Variants of a minibinder against an Aha1-like domain

The target is an Activator of Hsp90 ATPase homologue 1/2-like C-terminal domain-containing protein from Alphaproteobacteria: MTSDLDLTLTRIIPAPPLTVWRCWIEAPLLMKWFTPAPVRTLAADVDPRPGGRFHTRMGLPDGTEVDSEGCILTAEPGRSLIFTDTMSQDYRPNTQPFMSARLSFRPAPGGTIYEALILHADAETRQRHEEMGFHEGWSQATDQLSDLAASLNN

The starting design is a 64-residue, three-helix minibinder: SEEEERALAELAAEIFRRGYKKAEKDATHTSFQQAVTIAIGIIKRVPDFEEAKERLKKILRMYV

This is the structural model for those sequences.
Amino acid sequence: MTSDLDLTLTRIIPAPPLTVWRCWIEAPLLMKWFTPAPVRTLAADVDPRPGGRFHTRMGLPDGTEVDSEGCILTAEPGRSLIFTDTMSQDYRPNTQPFMSARLSFRPAPGGTIYEALILHADAETRQRHEEMGFHEGWSQATDQLSDLAASLNN
Amino acid sequence: SEEEERALAELAAEIFRRGYKKAEKDATHTSFQQAVTIAIGIIKRVPDFEEAKERLKKILRMYV
Repeated sequence: MTSDLDLTLTRIIPAPPLTVWRCWIEAPLLMKWFTPAPVRTLAADVDPRPGGRFHTRMGLPDGTEVDSEGCILTAEPGRSLIFTDTMSQDYRPNTQPFMSARLSFRPAPGGTIYEALILHADAETRQRHEEMGFHEGWSQATDQLSDLAASLNN
Repeated sequence: SEEEERALAELAAEIFRRGYKKAEKDATHTSFQQAVTIAIGIIKRVPDFEEAKERLKKILRMYV
């Protein structure tokens, strides 16, 4: 169910659903697409189970490193991935959460219907995320995901 | 142009600096990672220099 607190992106990715799903949960794959150059994903720890850790470390060109700490809520191979930064590993609450993400992967001719639903606590946060450039950021990242997933399926 | 790319990179660097300072105060830095990814997405996907510049300036104002 969607809400006016949500942002969404939908794409057809030319790879099987399990391949696209793997790109999210296998750290070596996630690190290849999750951030665009010149920013890099330096580390990732993704444990695809309820309560599992979802951690990424971002490296900026000046050497600054930034961690994001979250929790996996659902991990169904080739079908869904739900994670949130309201909690970290084993459901430990975080202070200052930003979003939850619900990703679905459904089979389609030629690949996967990939849908990302980004949930926010209030309308102000959702509007700020969208005005900041959610569509540009997620479109760029999703293009990189699609290219990687397709390369694995050749 | 090279001058335009350098100007966008300088705006992106200011976003990175302000987000880093805010992130030191927070338990999670997800919003900063989103802002960084967004800034680069704008640079790569918005072809009009003045539009991209105004979008990056808007992000900077959100971190003030």

None of these binders has been made or assayed, and all structures and binding effects are predictions.

The binder's second helix lies between the target's strands, which present M58, L60, V66 and S68, and a mostly helical stretch from R128 to D143. Target loops add P36, D85 and F98. Each variant is built on the running best, initially the starting design, and mutations always refer to the binder.

The first variant is S31→E, at a second-helix serine that rests against target F98. Here the mutation raises predicted binding sharply. Glutamate keeps that contact and reaches target R128 to form a salt bridge, the likely source of the gain. E31 is carried forward.

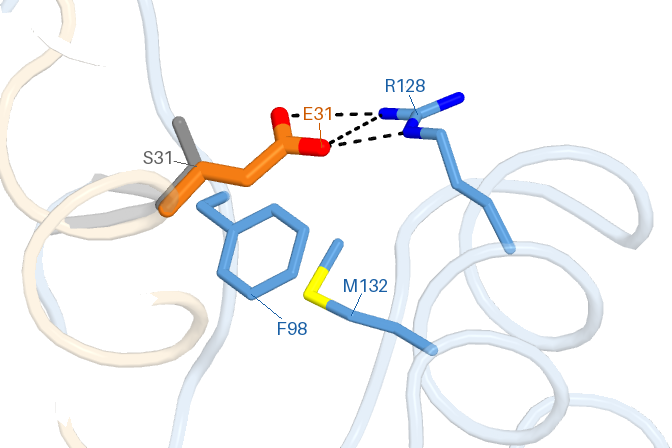
S31→E beside target F98, R128 and M132, with the old side chain gray, the new one orange and target residues blue. Here and below, any dashes link polar atoms that lie close in one sampled model; the text counts only contacts that most of the models share.

Q33→H/V36→M alters the second helix where it faces the strands. Q33 hydrogen-bonds to target T56 and the backbone of T56 and V66, while V36 sits against target V39, M58 and L60. The change badly hurts modelled binding. Histidine loses the hydrogen bonds and shifts toward target F34 and T35, and methionine retains only target M58. Either loss could be responsible.

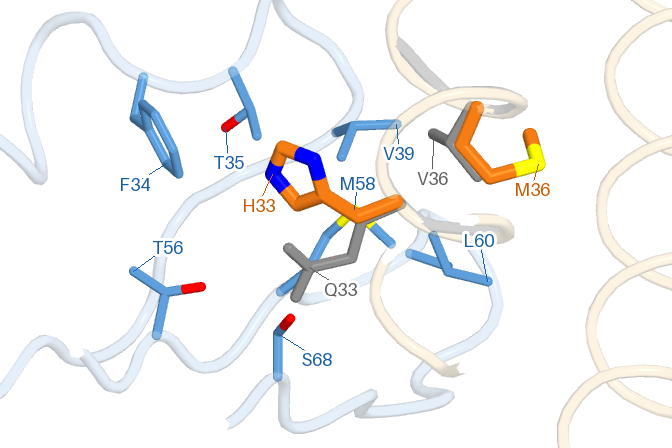
Q33→H/V36→M among target F34, T35, V39, T56, M58 and L60.

G41→H adds a side chain where the second helix only grazes target E136 and Q140. This variant is expected to bind more weakly than the running best. Histidine meets target P36, G137, Q140 and A141, but binder F32 and V36 lose target L60. The ring probably nudges the helix out of its seat.

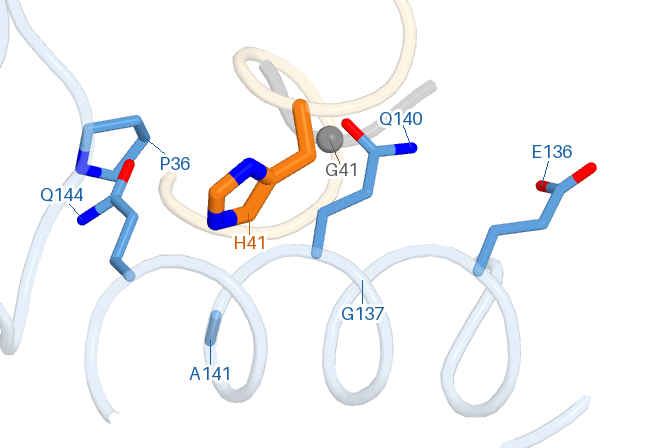
G41→H with target P36, G137, Q140 and A141.

F16→M/F32→D/R45→S spans the first two helices. Both phenylalanines touch target L60, with F16 also on P61 and F32 on V66, while R45 forms a salt bridge with target D143. The computed result is much weaker binding, with no reliable placement of the binder. Putting aspartate against a hydrophobic patch is plausibly costly, though its effect cannot be separated from the others.

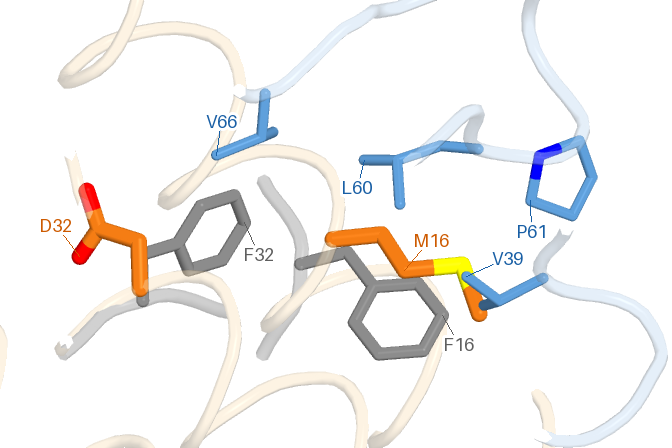
F16→M and F32→D near target V39, L60, P61 and V66.

H29→L/I42→N replaces second-helix residues that lie against target V66 and E136, respectively. The predicted consequence for complex formation is a large loss. Leucine still touches V66 and asparagine hydrogen-bonds to the backbone of target G133, but contacts with target P61, H129 and V39 disappear elsewhere. The new bond apparently cannot offset a poorer overall fit.

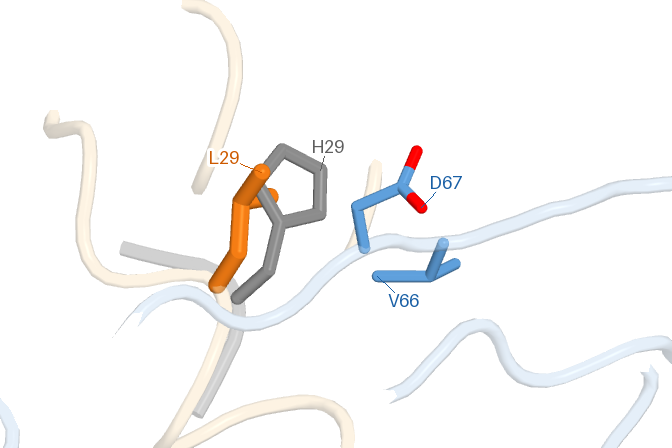
H29→L beside target V66 and D67.

Q33→S shortens the glutamine that hydrogen-bonds to target T56 and V66 and touches M58 and S68. As a variant of the running best, it is predicted to be a far weaker binder. Serine keeps only the M58 contact. Although polar, it seems too short to bond to the strands' backbone, which suggests that glutamine's reach and amide geometry both matter.

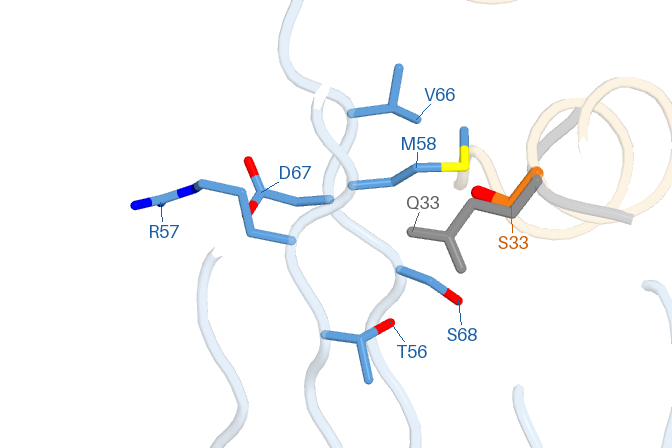
Q33→S with target T56, M58, V66 and S68.

D26→H changes a residue at the end of the first helix that just brushes target Q96. Here the mutation keeps modelled binding about steady. Histidine makes fuller contact with Q96, probably too peripheral to matter, and D26 stays.

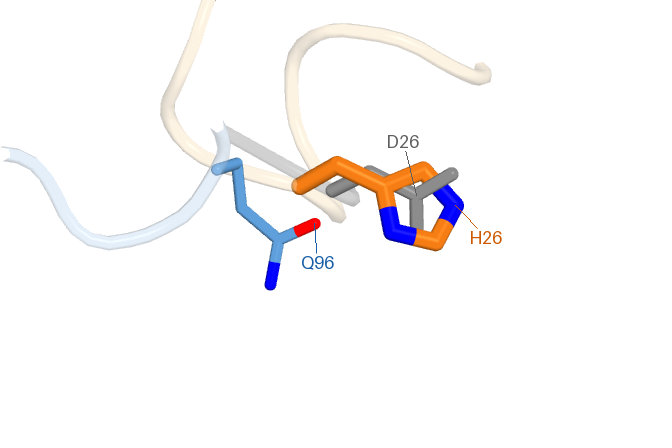
D26→H beside target Q96.

T28→S/I38→G trims a loop threonine that touches target Q96 and a second-helix isoleucine that meets target M132, G133 and F134. The change helps predicted binding. Serine hydrogen-bonds to the Q96 backbone, while glycine gives up most of the isoleucine's packing. Binder E31 gains target M132 and R45 bonds to target Q140, though some other contacts lapse. The new bonds or a resettled helix may explain the gain, and both mutations are carried forward.

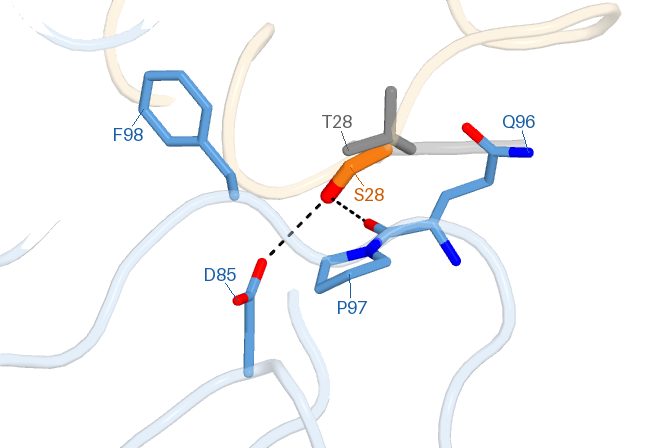
T28→S near target D85, Q96, P97 and F98.

Y20→I/H29→E replaces a first-helix tyrosine lying on target T64 and a histidine at the fringe of target V66 and D67. This variant is expected to bind far more weakly than the running best. No dependable bound arrangement emerges. Losing the aromatic ring and placing a negative charge near D67 are both possible causes.

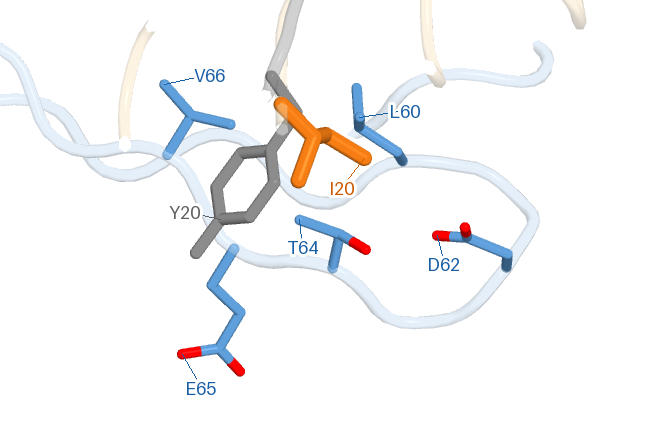
Y20→I laid onto the earlier design's pose, near target L60, T64 and V66.

I59→V shortens a third-helix side chain in contact with target M132. Computed binding is essentially unaltered. Valine still reaches M132, so the extra carbon appears dispensable. The running best retains I59.

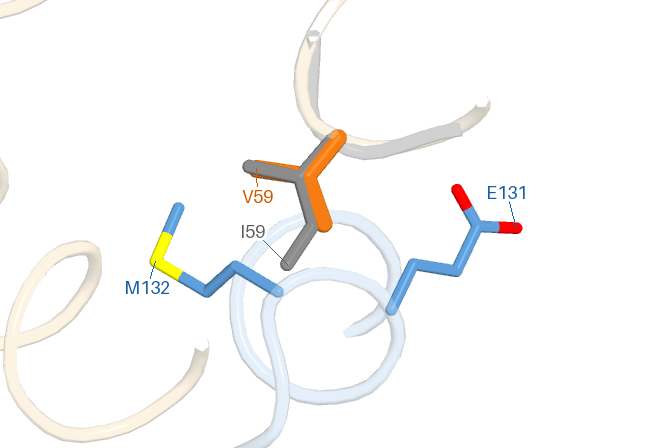
I59→V beside target E131 and M132.

R55→D reverses the charge of a third-helix residue that forms a salt bridge with target E136. The predicted effect on complex formation is negligible. Aspartate now sits near a like charge, and binder I40 loses target V39, so the contacts do not explain the tolerance. Solvent may screen this charge pair. R55 stays.

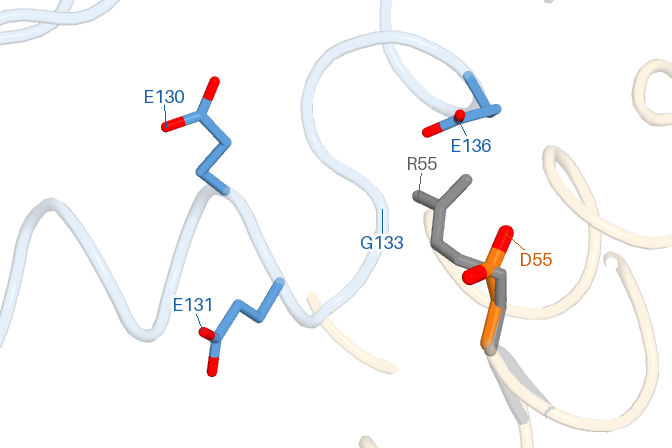
R55→D near target E130, E131, G133 and E136.

A39→V enlarges a second-helix alanine that scarcely reaches target M132. The variant is modelled as a stronger binder than the running best. Valine makes no more direct contact than alanine did, but binder F16 and Y20 regain target L60 and V66, while binder Q33 and M62 lose target S68 and M132. The benefit may be indirect, through how the binder's helices sit together. The mutation is carried forward.

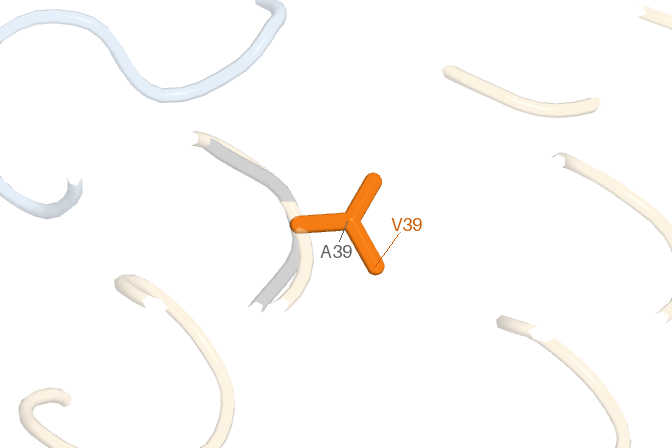
A39→V, with no target residue close enough to be drawn.

F32→I/G41→D replaces the ring lying on target L60 and V66 and the glycine skimming target E136 and G137. Here the pair lowers predicted binding steeply. Isoleucine loses L60, aspartate presses against target P36, E136, G137 and Q140, and binder K44 loses P36 and Q140. Reduced hydrophobic cover, crowding and an acid beside E136 could all contribute.

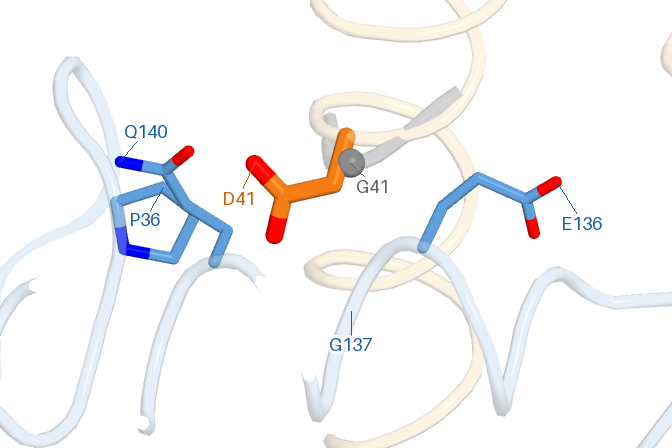
G41→D among target P36, E136, G137 and Q140.

Y20→F/A27→G/T37→I changes the tyrosine on target T64 and V66, a loop alanine near target Q96, and a second-helix threonine in light contact with target T35, P36, M58 and G137. The change helps computed binding. Phenylalanine and glycine largely preserve the earlier contacts, while isoleucine settles against T35, M58 and G137. Better nonpolar filling there is a plausible reason, although no variant isolates it. All three are carried forward.

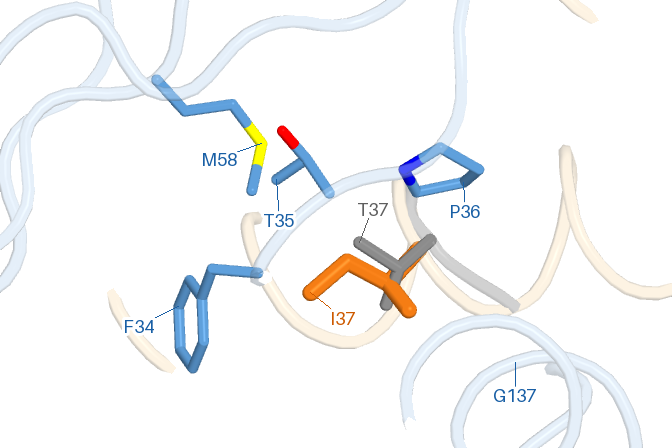
T37→I with target F34, T35, P36, M58 and G137.

T30→L/E31→V/G41→R alters the threonine that hydrogen-bonds to target S68 and D85, the glutamate paired with target R128, and the glycine near target E136 and G137. This variant is expected to bind much more weakly than the running best. Leucine and valine keep contact with target F98 but forfeit the polar bonds, and arginine lies against target P36, E136, G137 and Q140. Unpaired target groups and bulk at binder position 41 are the likely costs.

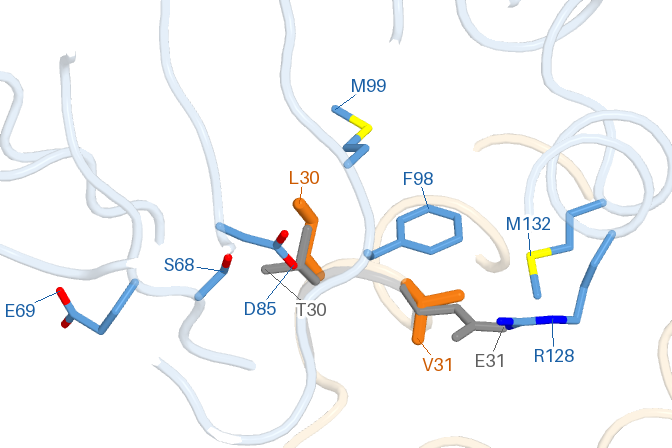
T30→L and E31→V near target S68, D85, F98 and R128.

I37→Q/K44→V replaces the isoleucine on target T35, M58 and G137, and a second-helix lysine that touches target P36 and Q140 and bonds to the backbone of target A37. Computed binding is about the same. Glutamine hydrogen-bonds to the G137 backbone, while valine hardly reaches Q140. A gain and a loss may cancel, or both effects may be small. Neither mutation is kept.

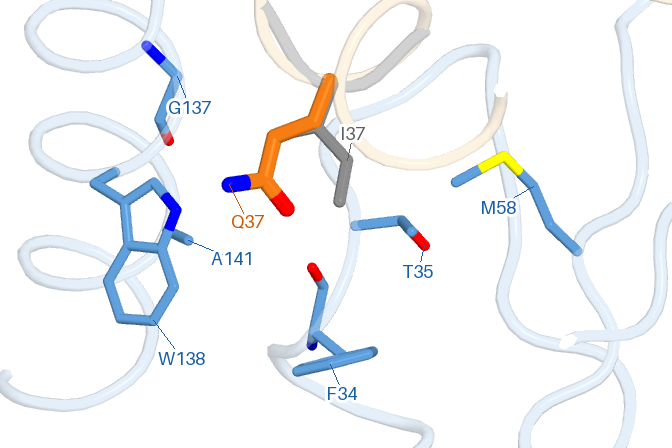
I37→Q with target T35, M58, G137 and W138.

The best design overall carries Y20→F/A27→G/T28→S/S31→E/T37→I/I38→G/A39→V: SEEEERALAELAAEIFRRGFKKAEKDGSHTEFQQAVIGVIGIIKRVPDFEEAKERLKKILRMYV

It is predicted to bind far better than the starting design, and its interface is modelled with confidence.

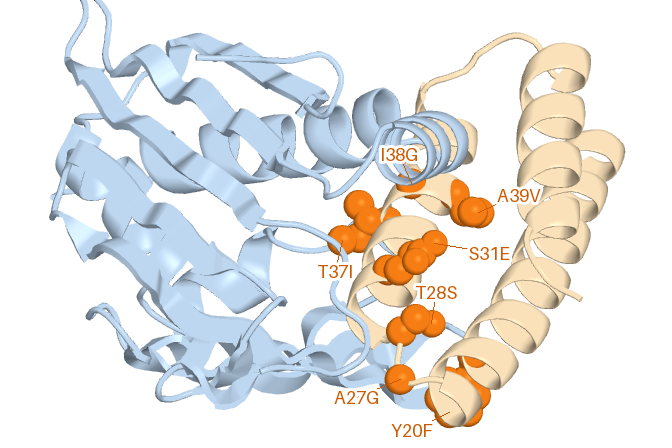
The whole final complex, with the target pale blue, the binder pale orange and side chains that differ from the start as orange spheres.

The predictions favor a binder whose second helix begins with well-matched polar side chains. The clearest evidence supports glutamate at 31, facing target R128, and glutamine at 33, reaching the backbone of target T56 and V66. Binder T30 bonds to target S68 and D85, and Q34 to target H129 and W138, although neither is varied alone.

Around these, the favored designs cover the target's M58, L60 and V66 surface with nonpolar side chains: aromatics at binder positions 16, 20 and 32, valine at 36 and isoleucine at 37. Support here comes from combined mutations, and glutamine at 37 is tolerated alongside V44. Valine at binder position 39 helps predicted binding with little direct contact, and S28 and G38 are favored as a pair. Positions 26, 55 and 59 tolerate the substitutions tried. The predictions argue against bulk in place of G41, a shortened side chain at 33, and combinations that strip away the aromatic rings or the polar bonds at 30 and 31.